How can a small helical protein grip a surface that mixes greasy, polar and charged side chains? That is the problem posed by this quercetin dioxygenase-like cupin family protein from Actinomycetota, whose strands display leucines, valines and a tyrosine among amides and charged groups.

Target sequence: MLDRRSLLRTSGVAAAGALGAAAFASAAEASSGPSSGHHPSVPDPTEGVTRTLLQENPSPAKGWKTVQTLVEIPRRRQSGRHSHPGVEVGYIVRGDVLMEFDDGSTVRLRTGDPFFIPSDTVHNARNIGKVTTVMLSTYVVDETKPLVTKH

Starting minibinder, 91 residues: MEFTPEEQRFAERLRAYVRSGGPEWILALQLAAELRAVPETKDPEVQEFLLDMAERHLELAVAADPEGMRPYEAEARRVIARLRERVRAAS

The predicted pose of the binder on its target:
């Protein structure tokens, strides 16, 4: 089960199943959020968002590393559009989140819900709830590249 | 909340199992991450959820790899129980 090919196949299957099942239109709330491009004095929509490194280990798949973080997104904040050089899987520890993708699709995720982000897929996690969103994220990524690419 | 030195040493030992790529690597990875996340949040409901998930992942890992998890099982249960007590005492 832990060979490189099995990990890649499992991640691909989970991504298709989890994200493909959510046929939501883009949330209007995300499009109405603050934008730093139009009002330089407007607060940064990613302010207060943290990604705390929990562990980083070699992956069983050669050339890949496994990284785990605790992601916290305050009310009315968002992660910002970003991607990873590998897959991200995880679950919502607490909160109400709209996971937004550049193709306009969205997935609503709540406490206990799992999620999967395919490799190099630009996404944004927007807190649409009343409490700080807490996510436990696991990345299996190219060990030679930075974990996060902002877009 | 902060880990005690004992809890920190156990978290480090569990990483050795994860790094070995044992047959329950994914379950042990989840357990390790949940434990390490507990002191990083101040919300007792989040902490309790993380501890519930850690306990579940421990049970699954032990069931799937009893021999590989045997050196860790008793201490993991004790660490989880102590963290839960501290969370409840602080809340």
């Amino acid at each position: 089960m832990l060979d490189r090919r099995s990990l890649l196949r499992t991640s691909g299957v989970a991504a298709a199943g989890a994200l493909g099942a959510a046929a939501f239109a883009s949330a209007a709330e995300a499009s109405s959020g603050p934008s730093s491009g139009h009002h330089p004095s407007v607060p940064d929509p990613t302010e207060g968002v943290t990604r705390t490194l929990l562990q980083e280990n070699p992956s069983p798949a050669k050339g890949w590393k496994t990284v785990q973080t605790l992601v916290e997104i305050p009310r009315r904040r968002q992660s910002g559009r970003h991607s990873h050089p590998g897959v991200e899987v995880g679950y919502i520890v607490r909160g109400d989140v709209l996971m937004e993708f550049d193709d306009g699709s969205t997935v609503r995720l709540r406490t206990g819900d799992p999620f999967f982000i395919p490799s190099d897929t630009v996404h944004n996690a927007r807190n649409i709830g009343k409490v700080t969103t807490v996510m436990l994220s696991t990345y299996v990524v190219d060990e030679t590249k930075p974990l996060v690419t902002k877009h | 909340m902060e880990f005690t030195p004992e809890e920190q040493r156990f978290a480090e030992r569990l990483r050795a199992y994860v790094r070995s790529g044992g047959p329950e690597w994914i379950l042990a990875l989840q357990l390790a991450a949940e434990l390490r996340a507990v002191p990083e949040t101040k919300d007792p409901e989040v902490q309790e959820f993380l501890l519930d998930m850690a306990e579940r992942h421990l049970e699954l890992a032990v069931a799937a790899d009893p021999e590989g998890m045997r050196p860790y099982e008793a201490e993991a249960r004790r660490v989880i129980a102590r963290l839960r007590e501290r969370v409840r005492a602080a809340s």

All structures and binding effects here are a prediction model's presumably sensible estimates, not measurements. Each mutant is made from the running best, initially the starting design, and compared with it.

Problem: What do R15F in helix 1 and G22K in the following loop do?

Solution: The mutant is a poorer predicted binder. Arg15 only grazes target Gln55 and Asn57, and Gly22 has no lasting contact. The mutant cannot be placed reliably, so contacts do not explain the loss.

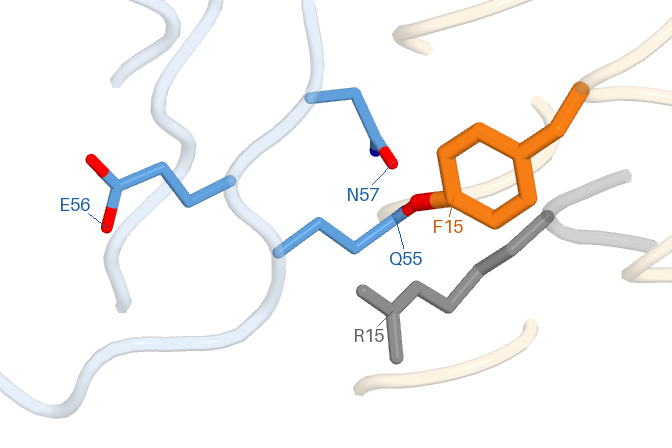
R15F beside target Gln55, Glu56 and Asn57, with the old side chain gray, the new one orange and target residues blue. Throughout, dashed lines are the polar contacts of just the one model drawn; the text counts only contacts that most of the models share.

Problem: How do V46L and F49A in helix 3 fare?

Solution: The pair is predicted to bind more weakly, with no dependable pose. Val46 rests against target Val93, Arg94 and Val134, and Phe49 against target Tyr91 and Val93. Enlarging one while truncating the other may spoil that fit.

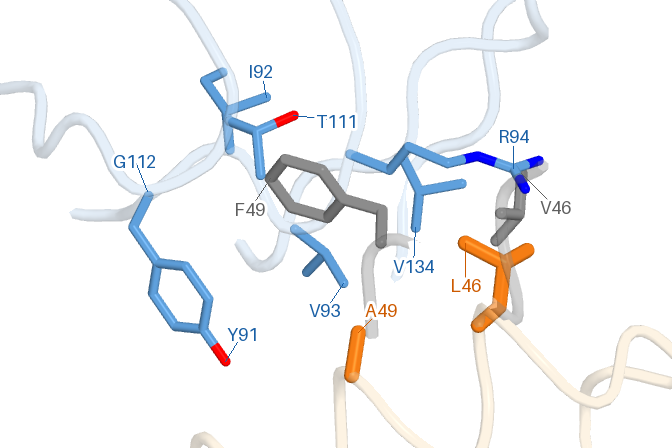
V46L and F49A near target Tyr91, Val93, Arg94 and Val134.

Problem: What about F49L alone?

Solution: This is a better predicted binder and becomes the running best. Leu49 keeps target Val93 but trades Tyr91 for Arg94, while the pose shifts and binder Glu34 reaches target Leu136. Leucine may preserve hydrophobic packing while letting the helix settle differently.

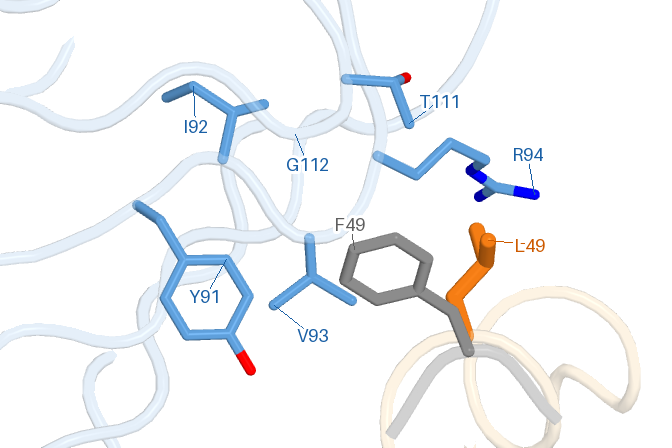
F49L near target Tyr91, Val93 and Arg94.

Problem: What happens when R15A accompanies L29R in helix 2?

Solution: Predicted binding is far weaker, and placement becomes uncertain. Arg15 now hydrogen-bonds to target Asn57, while Leu29 lies against target Thr66 and Gln68, its backbone bonding to the latter. Losing the Asn57 bond or crowding a charge into the interface could be responsible.

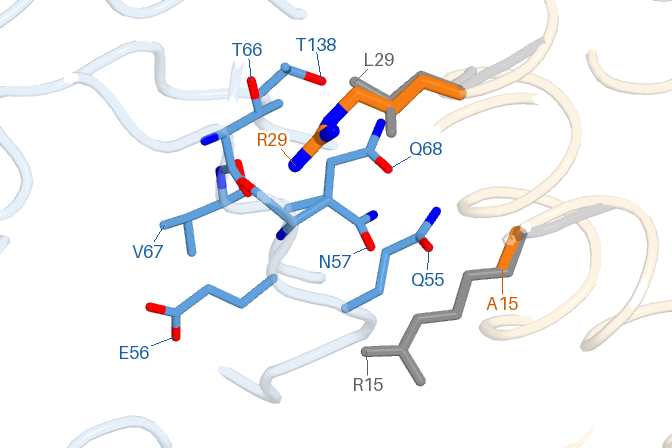
L29R and R15A, overlaid on the earlier pose, near target Asn57, Thr66 and Gln68.

Problem: How do I26F and Q30F in helix 2 compare?

Solution: The mutant is predicted to bind more tightly, and both mutations carry forward. Position 30 exchanges hydrogen bonds to target Gln68 and Thr138 for packing against target Leu136. Neither residue at 26 makes steady contact here. Hydrophobic burial by Phe30 is a plausible reason, though its effect is not isolated.

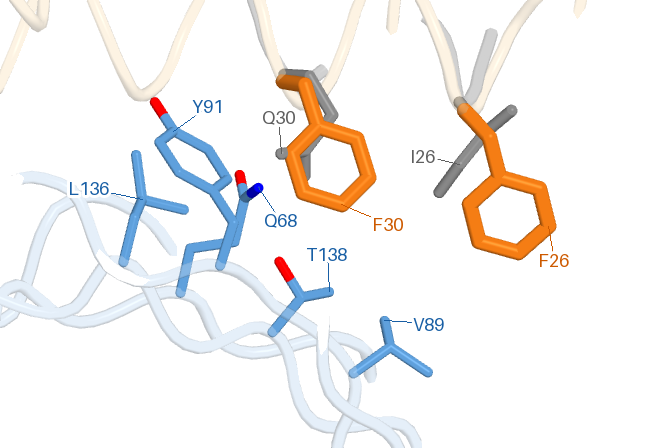
Q30F and I26F near target Gln68, Leu136 and Thr138, with the old binder overlaid on the new pose.

Problem: What does E45D do in helix 3?

Solution: It gives a poorer predicted binder. Glu45 forms a salt bridge with target Arg94, which aspartate, one methylene shorter, scarcely reaches. The pose shifts, and binder Leu29 loses its backbone bond to target Gln68. Length seems to matter even with the charge preserved.

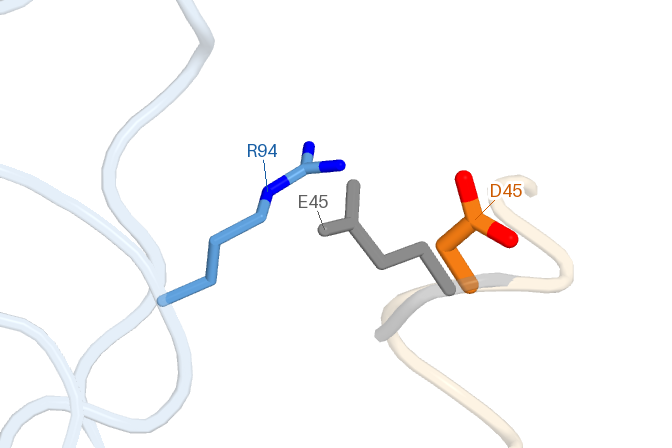
E45D beside target Arg94.

Problem: What is the effect of A33G, midway along helix 2?

Solution: The mutant is predicted to bind far more tightly and becomes the running best. Ala33 presses on target Gln68 and Leu136, which glycine merely brushes. Binder Arg19 gains packing with target Asn57 and binder Leu29 moves from target Gln68 to Gln55, although binder Glu34 loses packing with target Tyr91. Glycine usually destabilizes helices, but removing the methyl may let this one sit better against the strands.

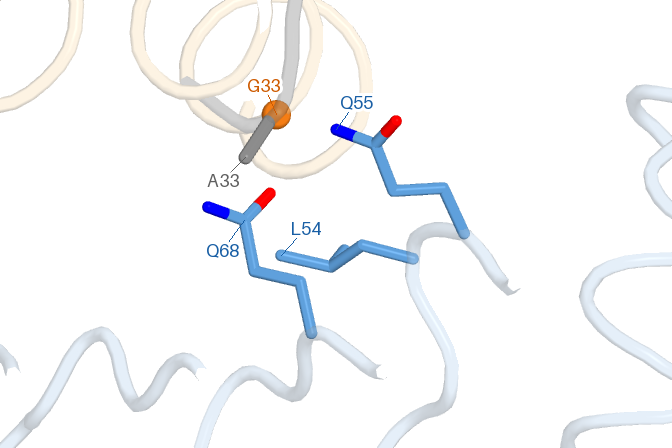
A33G near target Leu54, Gln55 and Gln68, with the old binder overlaid on the new pose.

Problem: What follows from F26R, F30I and E40P, all in helix 2?

Solution: The result is a far poorer predicted binder that finds no convincing pose. In this model of the running best, Phe26 meets target Val89 and Thr138, Phe30 covers target Tyr91 and Leu136, and Glu40 touches target Thr52. The added charge, the lost ring at 30 or a helix-breaking proline could each contribute.

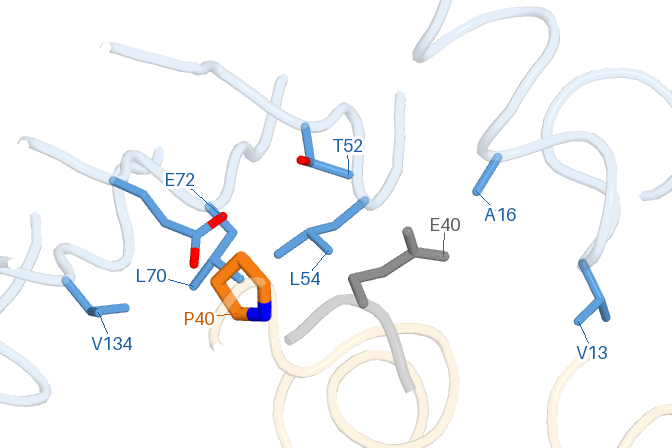
E40P, overlaid on the earlier pose, near target Thr52, Leu54 and Leu70.

Problem: How does R15Q fare?

Solution: Predicted binding tightens, and Gln15 is kept. Where arginine skims the surface, glutamine hydrogen-bonds to target Gln55 and Asn57 and packs against Gln55 in a shifted pose. Its amide, both donor and acceptor, plausibly suits these target amides.

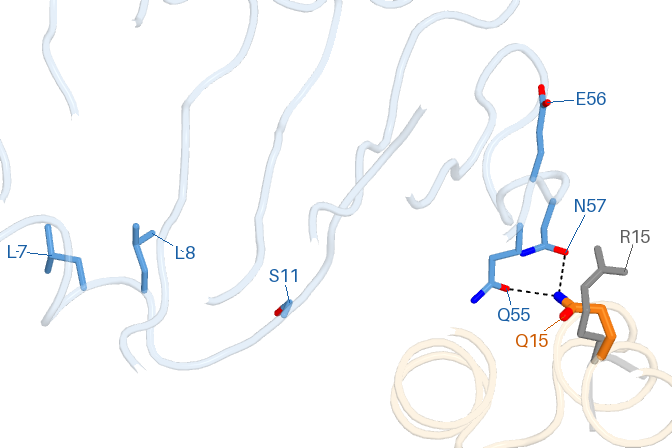
R15Q near target Gln55, Glu56 and Asn57.

Problem: What do L29Q in helix 2 and M53R in helix 3 do together?

Solution: Predicted binding is about the same, so neither is kept. Gln29 adds hydrogen bonds to target Asn57, Thr66 and Gln68, while Arg53 retains methionine's packing against target Tyr91 and bonds to the target's Gly112 backbone. However, binder Gln15 loses target Gln55. That loss and the cost of stripping water from polar groups may cancel the gains.

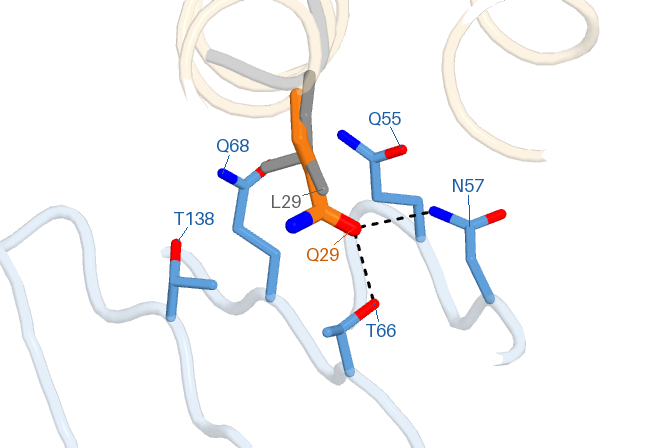
L29Q near target Gln55, Asn57, Thr66 and Gln68.

Problem: What happens with E34H and A37L in helix 2?

Solution: The mutant is predicted to bind far more weakly and cannot be positioned with confidence. Glu34 hydrogen-bonds to target Tyr91, and Ala37 nestles against target Leu54 and Leu70. Histidine may break the bond, or leucine may overfill the space.

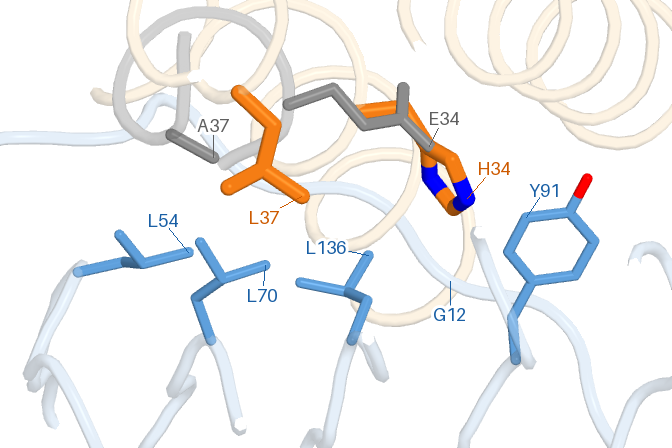
A37L and E34H near target Leu54, Leu70, Tyr91 and Leu136.

Problem: What does E34R do by itself?

Solution: It makes a far poorer predicted binder. Arg34 lies against target Leu136 without the bond to Tyr91. The pose shifts and binder Phe30 loses both those target residues, although binder Thr41 gains a bond to target Glu72. Glutamate's bond to the tyrosine hydroxyl probably helps hold the helix in register.

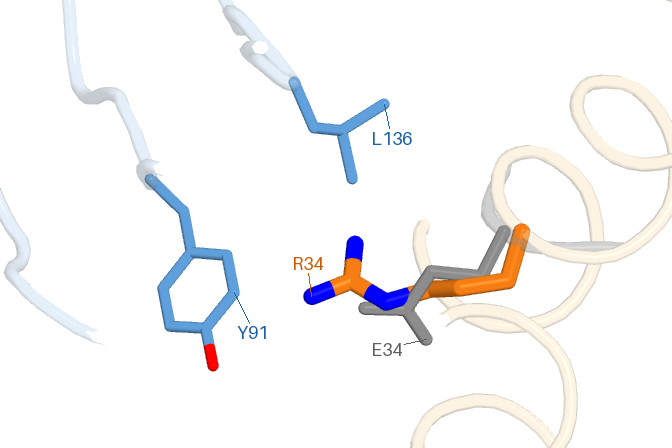
E34R beside target Tyr91 and Leu136.

Problem: How does D43K, in the loop between helices 2 and 3, compare?

Solution: Binding is predicted to be far weaker. Asp43 forms a salt bridge with target Arg94, whereas lysine pairs with target Glu72. The bridges appear not to be interchangeable, perhaps because lysine also brings positive charge near Arg94.

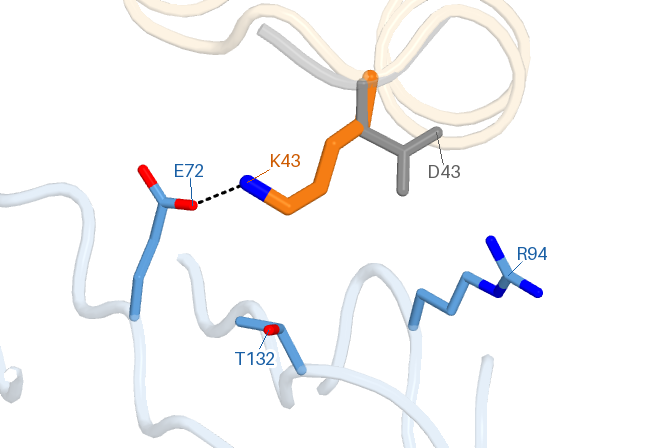
D43K near target Glu72, Arg94 and Thr132.

Problem: What comes of F26L, L29T and A32L in helix 2?

Solution: This mutant is a better predicted binder, and all three carry forward. Leu32 packs against target Gln55, which alanine hardly reaches. Thr29 keeps the backbone bond to Gln55 but drops leucine's packing, and position 26 remains peripheral. Binder Phe30 gains target Val89 and Gly90, and binder Arg36 bonds to the target's Leu54 backbone, while binder Gln15 loses Gln55. Redistributed packing may explain the gain, but no single mutation can be credited.

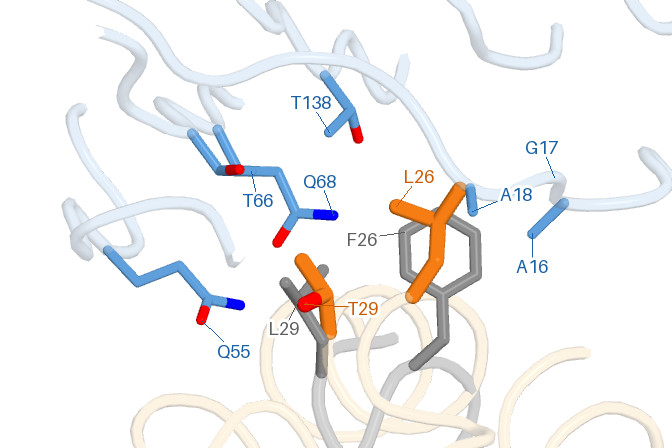
L29T and F26L near target Gln55, Thr66, Gln68 and Thr138.

Problem: What does the reversal Q15R do in this setting?

Solution: Predicted binding is essentially unchanged, and Gln15 stays. Both side chains hydrogen-bond to target Asn57, though the mutant loses binder Arg19's bond to the target's Glu56 backbone. Glutamine's earlier advantage may have depended on its contact with target Gln55, which is now absent.

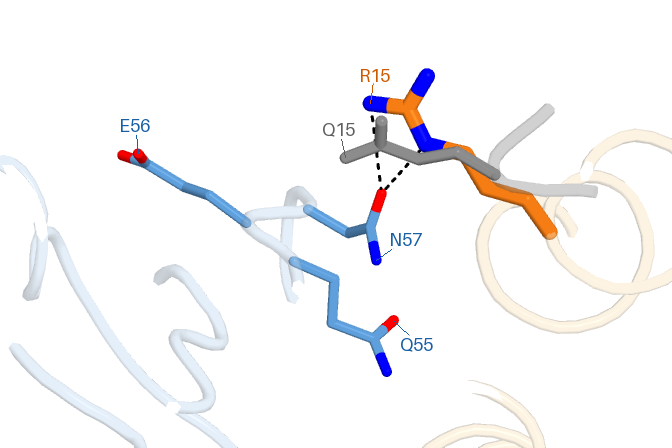
Q15R near target Gln55, Glu56 and Asn57.

Problem: How do L26F and E40G in helix 2 fare?

Solution: The mutant is a comparable predicted binder, and the running best stands. Phe26 reaches target Val89 and Thr138 more fully than leucine, but Gly40 gives up target Thr52, and binder Glu34 leaves target Leu136 as the pose shifts. Gains and losses may balance.

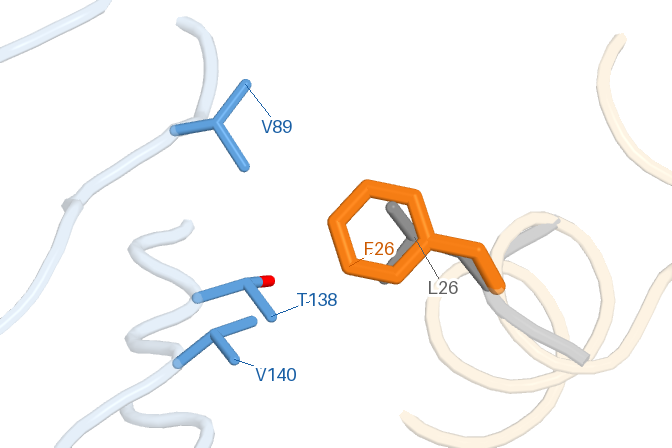
L26F near target Val89, Thr138 and Val140, with the old binder overlaid on the new pose.

Problem: What is the effect of W25V, early in helix 2?

Solution: The mutant is predicted to bind far more weakly. Trp25 spans target Pro60 and Thr66, whereas valine makes no lasting contact, and binder Phe30 loses target Val89, Gly90 and Tyr91. The broad indole ring probably anchors this end of the helix.

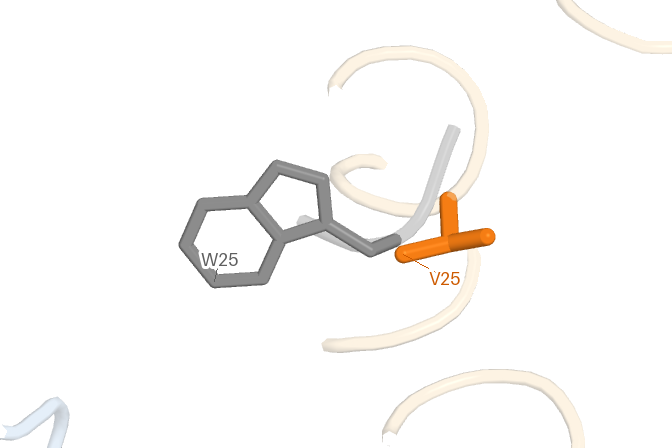
W25V, with the old binder overlaid on the new pose and no target residue close enough to draw.

The overall best carries R15Q, I26L, L29T, Q30F, A32L, A33G and F49L. It is a far better predicted binder than the start, with a confidently modelled interface.

Its sequence: MEFTPEEQRFAERLQAYVRSGGPEWLLATFLLGELRAVPETKDPEVQELLLDMAERHLELAVAADPEGMRPYEAEARRVIARLRERVRAAS

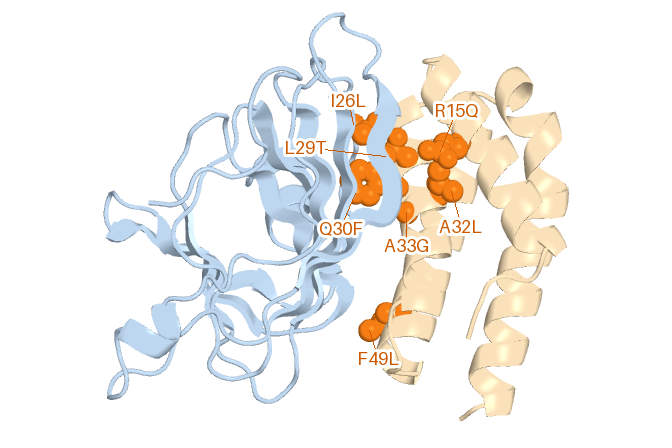
The final complex, with the target pale blue, the binder pale orange and side chains that differ from the start as orange spheres.

The predictions favor a binder whose helix 2 fits closely across the target's strands. That means tryptophan at 25 for target Pro60 and Thr66, glycine at 33, and glutamate at 34 for target Tyr91. Binder Phe30 over the patch around target Leu136, Leu32 against target Gln55 and a small Ala37 also appear suitable, though each is varied only alongside other mutations.

Beyond that helix, they favor Asp43 and the long-reaching Glu45 beside target Arg94, leucine at 49 against target Val93, and a hydrogen-bonding residue at 15 for target Asn57. They argue against positive charge at 34 or 43, shrinking Trp25 or Glu45, and assuming that extra hydrogen bonds alone will tighten predicted binding.